# Side-chain edits in a minibinder directed at a nucleotidase

The binder covers a surface of the nucleotidase made up of an exposed β-strand, the loops at either end of it and the helices that flank it. This surface combines open backbone groups, nonpolar side chains and charges of both signs. All structures and outcomes described here are computed, and none rests on a binding measurement.

Target sequence: MKIALDVDGVLADVILSWLNYSNSIRQEIKKHEITDWDFWKKFEINRYDFYTELSSCWKNWTSIPPTEENLTSITKNLSDIGQVDIVTARERSTDSFVKNWLKHYEISYDNYVSVIDGPMKADLDYDVFIDDSPLNALKFLQNKKKVILYSQPWNQHITEKNIHRISKLSEVIKKLN

Starting binder, 63 residues: RMGWDTYMSVVRVPEEEFERRRREAEREVEESRAKGMIAEYGAYKDPDGNYWLLLQIDRRVER

The two are predicted to dock like this:
């Protein structure tokens, strides 16, 4: 069994770091108000600026918190039941910061795969995708892959029957049995 | 423990940038191979006239 494990919004809570920066230069936004994947439109934030700023958050990777406690043991348990690859969409210049973050939090994984564009993930040869993106989740389902959606404010509108929602990463093991 | 670090891109490029970006990809592939990586690029024009660049770089790593 080959498992594709996302980073942003699944392991690393990078949106919190971005909010700290954005709120220092713009009107305050709370995490629960980020209710859509393309939320920058709602707050009149330039898409390019959002992604540039998000990438800059990774330059200060030591400040990015995990999404939950105990990721070390959770990812080790997941690696015991299958091949777990990190599969992430990002600007290539940030890959080294992500790998530093993964090492710091002792995340267990076999391969690290980065793609320039999130929808490209659906074309990769995995049995299971663990992801927070509503767009990616729908595309994985269209490709007849098993989809585990990590709950975030921006994906609450996803109600597809065959998309398995989790609120904690430890729940993945139950969804695979 | 041995694993792979892989970067992949498939991008549509403007016609005026195509040859410059193709040469950059070619150079990167050559440099990556010189460092012991597996690297390939592809460059083509589709039937609709769009220009595409593909890049894949694989590095074997110990973790």

In the starting model, the binder's first strand pairs with the target strand running from Asn111 to Val115. Binder Trp4, Thr6 and Met8 form backbone hydrogen bonds with target Tyr112, Ser114 and the adjoining loop residue Ile116. Each design makes one edit to the template, meaning the best binder up to that point, and is compared with it.

## p.Glu28Tyr

Glu28, on the binder's first helix, forms a salt bridge with target Arg92. Replacing it with tyrosine is predicted to be strongly deleterious, and the starting binder remains the template. The design cannot be placed reliably on the target, so its contacts are unknown. Loss of the charge pair is a likely cause, and the bulky ring may also fit poorly.

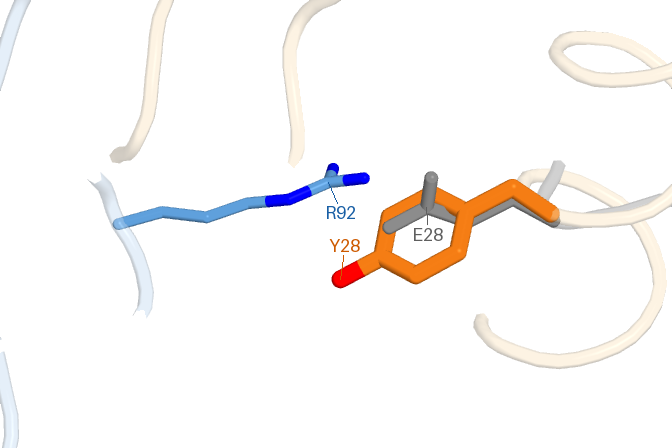
The p.Glu28Tyr edit beside target Arg92, with the old side chain in gray, the new one in orange and the target in blue. Each close-up shows one of several predicted models, with close polar atoms joined by dashes; the text counts only contacts that most of the models share.

## p.Thr6Asp

This edit puts aspartate in the first strand, where binder Thr6 pairs with the backbone of target Tyr112 and Ser114 and rests against Val113. The predicted effect is highly deleterious, and threonine stays. No dependable binding mode emerges. Threonine is β-branched and suits a strand, whereas aspartate favors strands less and would bring a charge next to a nonpolar side chain. Either change could disturb the pairing.

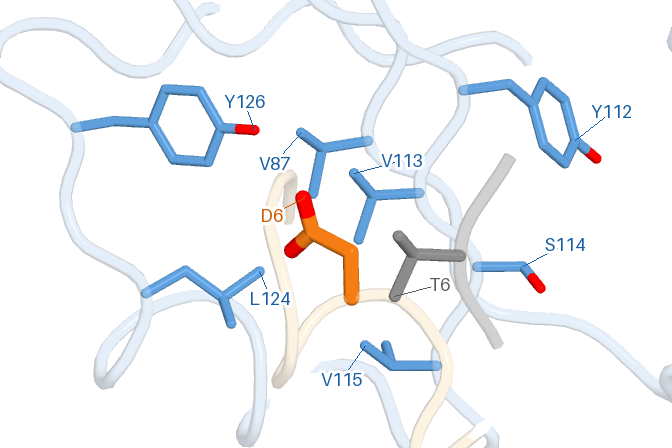
The p.Thr6Asp design laid onto the template's pose, with target Val113 and nearby residues including Tyr112, Ser114 and Leu124.

## p.Leu55Val

Binder Leu55, in the third strand, only grazes target Arg92. Shortening it to valine is predicted to be deleterious, so the edit is dropped. The position of the binder becomes uncertain. So marginal a contact hardly explains this, and leucine may matter more for packing within the binder.

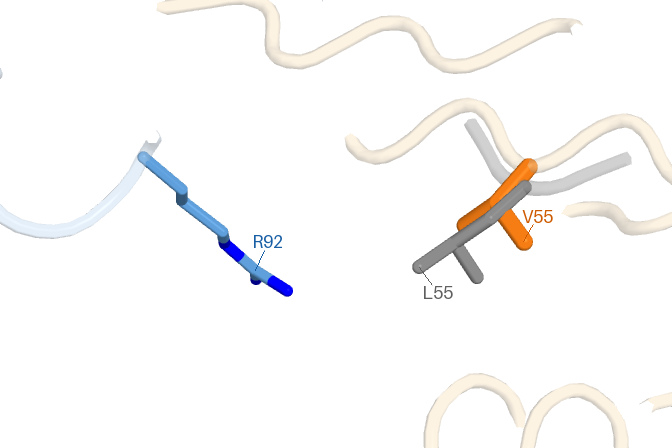
The p.Leu55Val edit and target Arg92.

## p.Val10Arg

Arginine here replaces binder Val10, a first-strand residue that lies against target Met120. The edit is predicted to be beneficial, and this design becomes the template. Arg10 keeps the Met120 contact and adds a salt bridge to target Asp123 on the same helix. Its long aliphatic stem probably stands in for valine while its charged tip reaches the carboxylate.

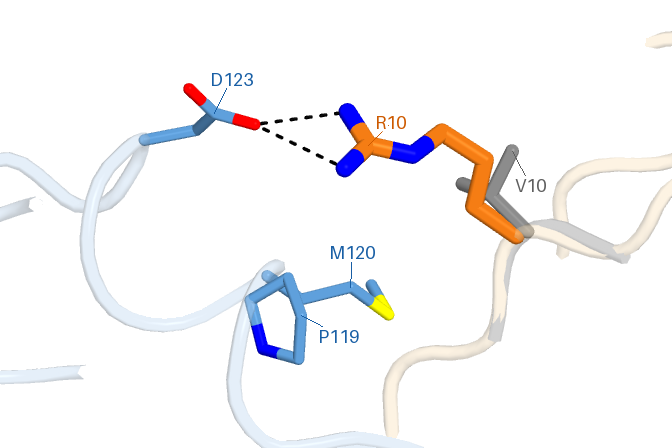
The p.Val10Arg edit with target Pro119, Met120 and Asp123.

## p.Asp5Leu

Binder Asp5, in the first strand, lies against target Lys99 and forms a salt bridge with it. Leucine at this position is predicted to be strongly deleterious and is not retained. The complex has no well-defined arrangement. Leucine branches as aspartate does but carries no charge, which points to the lost salt bridge.

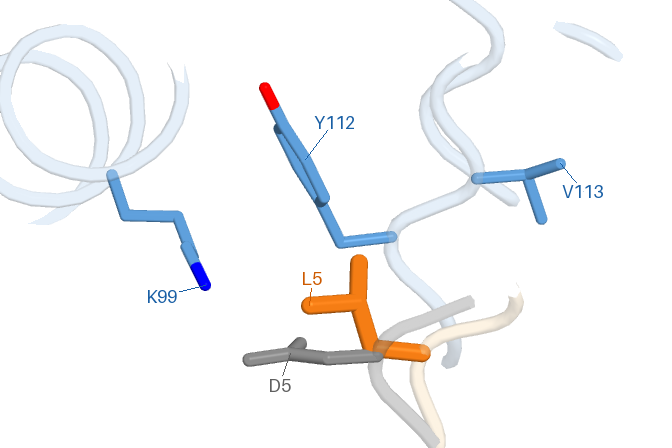
The p.Asp5Leu design superimposed on the template's pose, with target Lys99, Tyr112 and Val113.

## p.Arg63Gln

In the template, the binder's last residue, Arg63, leans on target Tyr109 and hydrogen-bonds to the backbone of Asp110. A deleterious effect is predicted for its exchange to glutamine, and arginine stays. Gln63 keeps the backbone bond and hydrogen-bonds to Tyr109, but no longer packs against it. The cost may come from that lost packing or from removing a positive charge near acidic Asp110.

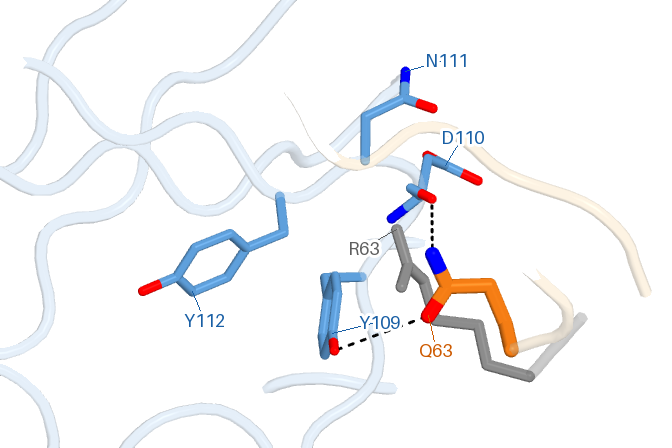
The p.Arg63Gln edit with target Tyr109, Asp110, Asn111 and Tyr112.

## p.Arg10Ile

This design substitutes isoleucine for binder Arg10, which touches target Met120 and pairs with Asp123. The prediction is strongly deleterious, leaving Arg10 in place. Ile10 still contacts Met120 but cannot form the salt bridge. Together with the original valine, it suggests that nonpolar contact supplies only part of what this position can contribute.

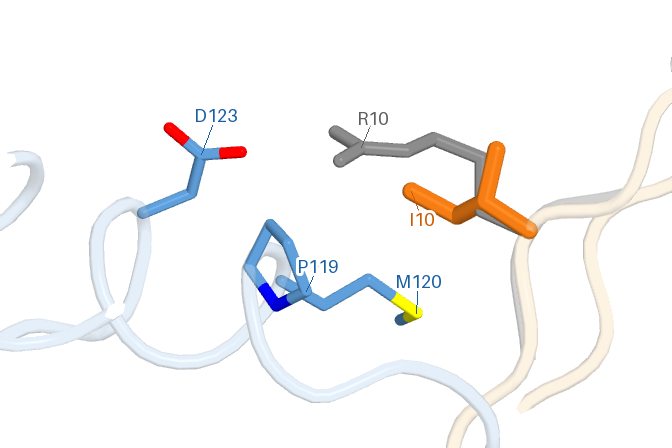
The p.Arg10Ile edit beside target Pro119, Met120 and Asp123.

## p.Asp5Pro

Proline takes the place of binder Asp5, the salt-bridge partner of target Lys99. This is predicted to be highly deleterious, and the template is unchanged. No trustworthy complex is obtained. Besides removing the charge, proline lacks an amide hydrogen and restricts the backbone, which could distort the strand between binder Trp4 and Thr6.

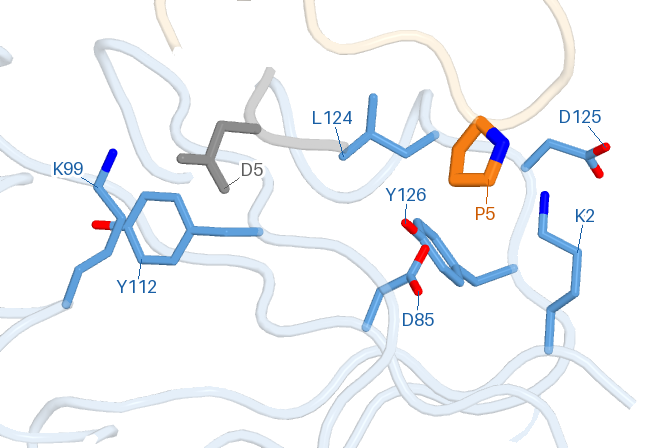
The p.Asp5Pro design laid onto the template's pose, with target residues including Lys99 and Tyr112.

## p.Tyr7Phe

Binder Tyr7, in the first strand, rests against target Arg92, and phenylalanine removes only its hydroxyl. The edit is predicted to be neutral, so the template keeps tyrosine. Phe7 contacts target Arg92 and Ile116, while binder Met8 gains a contact with target Met120. These additions bring no clear advantage, and the ring appears sufficient without the hydroxyl.

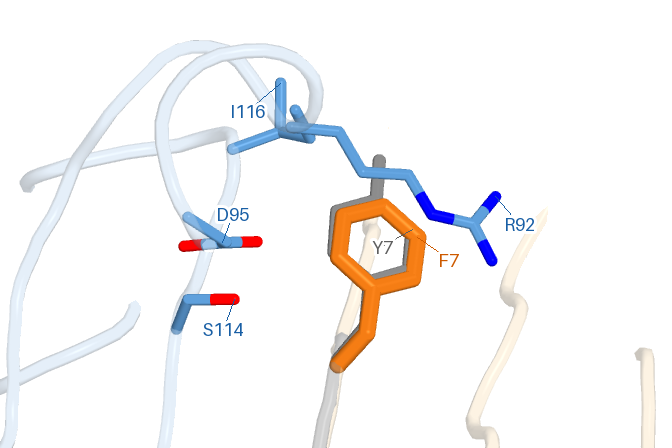
The p.Tyr7Phe edit among target Arg92, Asp95, Ser114 and Ile116.

## p.Asp5Ala

Alanine trims away the carboxylate with which binder Asp5 engages target Lys99. The predicted outcome is strongly deleterious, and the edit is discarded. The binder's placement is again unresolved. Since a small side chain fares poorly too, the missing charge explains the results at this position better than crowding does.

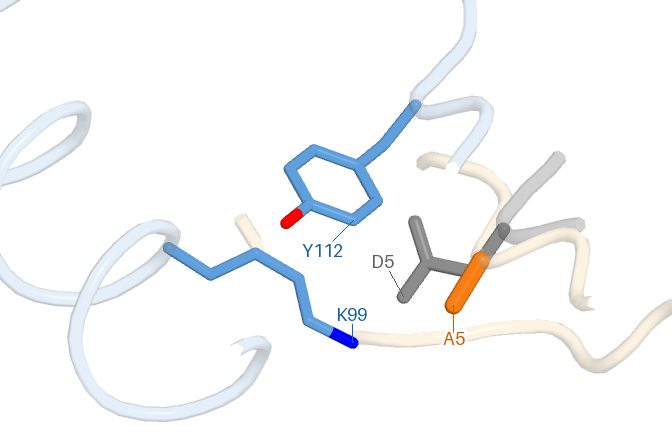
The p.Asp5Ala design overlaid on the template's pose, with target Lys99 and Tyr112.

## p.Met8Gln

Binder Met8 pairs with the backbone of target Ser114 and Ile116, and its side chain sits against Val115 and Leu124. Glutamine, similar in length but polar, is predicted to be highly deleterious, so methionine remains. Gln8 preserves the backbone bonds but loses the side-chain packing. Strand pairing alone therefore seems insufficient here, with an amide poorly suited to the hydrophobic patch.

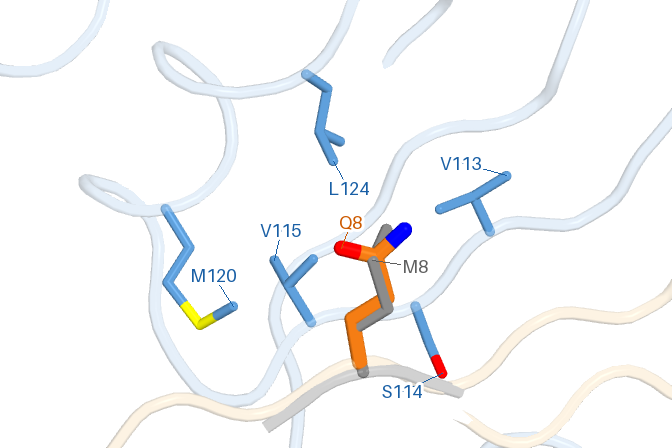
The p.Met8Gln edit with target Val113, Ser114, Val115, Met120 and Leu124.

## p.Asp5Ile

This edit exchanges binder Asp5, paired with target Lys99, for the β-branched isoleucine. A strongly deleterious effect is predicted, and aspartate is kept. The model settles on no reliable orientation. Even a good strand former apparently cannot make up for the salt bridge, whose loss is shared by leucine, proline, alanine and isoleucine.

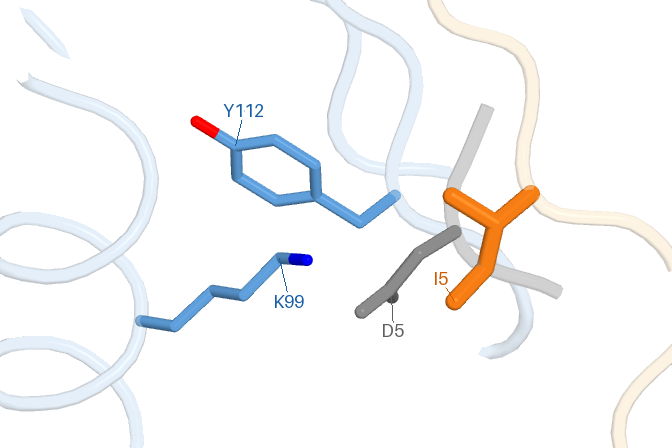
The p.Asp5Ile edit near target Lys99 and Tyr112.

## p.Arg63Glu

Glutamate reverses the charge of binder Arg63, which contacts target Tyr109 and the Asp110 backbone. The reversal is predicted to be strongly deleterious and is not carried forward. Glu63 only brushes those residues, and binder Met8 loses its contact with target Val115. Repulsion from Asp110 would plausibly explain why glutamate costs more than uncharged glutamine.

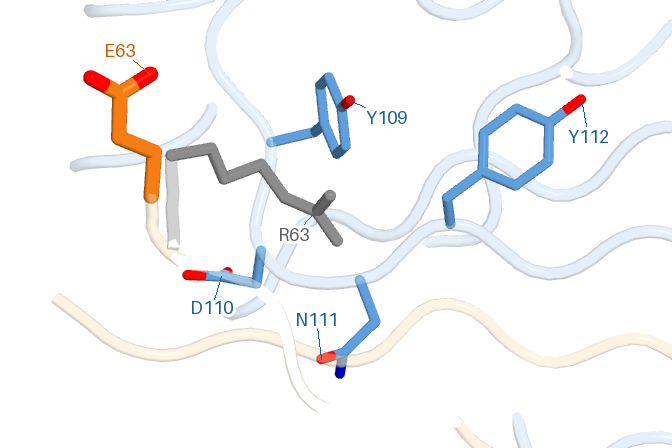
The p.Arg63Glu edit beside target Tyr109, Asp110, Asn111 and Tyr112.

## p.Ser9Ile

Binder Ser9, in the first strand, touches target Ile116. Enlarging it to isoleucine is predicted to be deleterious, and serine stays. Ile9 still meets Ile116, and binder Met8 picks up a contact with target Met120. The contacts do not account for the decline.

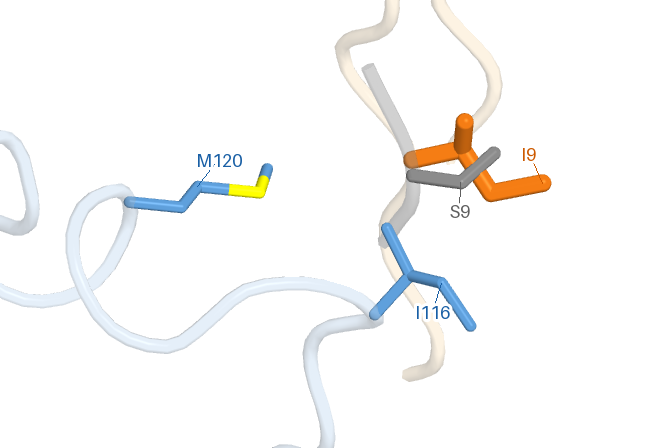
The p.Ser9Ile edit with target Ile116 and Met120.

## p.Ala25Leu

Leucine replaces binder Ala25, a first-helix residue with no consistent target contact. The predicted effect is beneficial, and the design becomes the template, carrying both Arg10 and Leu25. Leu25 likewise makes no lasting contact with the target, but binder Tyr7 now also rests against target Ser114. The larger side chain may improve internal packing and help position the first strand, although the contacts do not establish this.

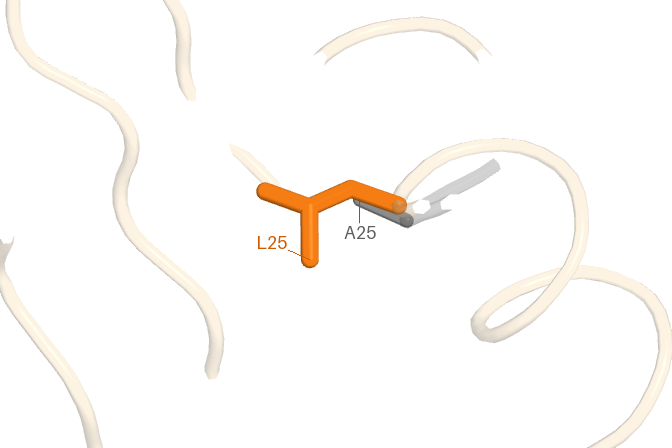
The p.Ala25Leu edit, with no target residue near enough to be drawn.

## p.Gln56Arg

Binder Gln56 lies in the third strand and has no persistent partner on the target. Arginine is predicted to be beneficial here and joins the template. Arg56 also lacks a stable target contact, while binder Met8 gains one with target Met120. That same contact appears with the neutral p.Tyr7Phe and the deleterious p.Ser9Ile, so it cannot by itself explain the gain. An indirect effect on the binder's fold or overall charge is possible.

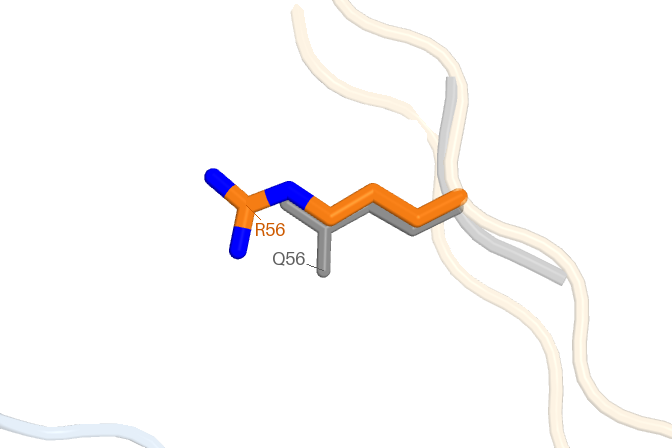
The p.Gln56Arg edit, with no target residue close enough to show.

## The final design: p.Val10Arg/p.Ala25Leu/p.Gln56Arg

Sequence of the best design: RMGWDTYMSRVRVPEEEFERRRRELEREVEESRAKGMIAEYGAYKDPDGNYWLLLRIDRRVER

Together, the three retained edits are predicted to be strongly beneficial relative to the starting binder, and the interface is modelled with confidence. Of the three new side chains, only Arg10 consistently contacts the target. The final model preserves the strand pairing and the original salt bridges, and it also shows binder Arg1 paired with target Asp110. Binder Arg59 remains near the like charge of target Lys99, an arrangement that no edit tests.

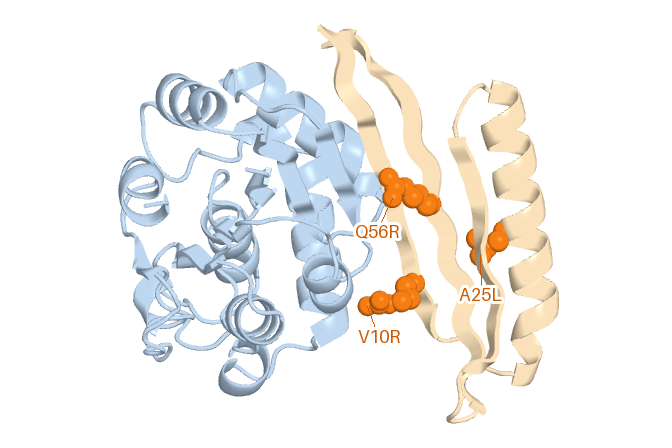
The whole final complex, with the target in pale blue, the binder in pale orange and the side chains changed by p.Val10Arg/p.Ala25Leu/p.Gln56Arg as orange spheres.

## What this target wants from a binder

The predictions favor a binder strand that pairs through positions 4, 6 and 8 with the backbone of target Tyr112, Ser114 and Ile116. Along that strand, they favor a strand-forming threonine at position 6 against target Val113 and a nonpolar methionine at position 8 against Val115, Met120 and Leu124. Either tyrosine or phenylalanine serves at position 7, beside target Arg92.

Around the strand, the predictions favor complementary charges: binder Asp5 for target Lys99, binder Glu28 for target Arg92, binder Arg10 for target Asp123, and binder Arg63 at the target loop containing Tyr109 and Asp110. Away from the interface, Leu25 and Arg56 are preferred for reasons that remain uncertain.

The changes to avoid, according to the predictions, are removing or reversing those complementary charges, placing aspartate at position 6 or polar glutamine at position 8, enlarging Ser9 to isoleucine and shortening Leu55 to valine.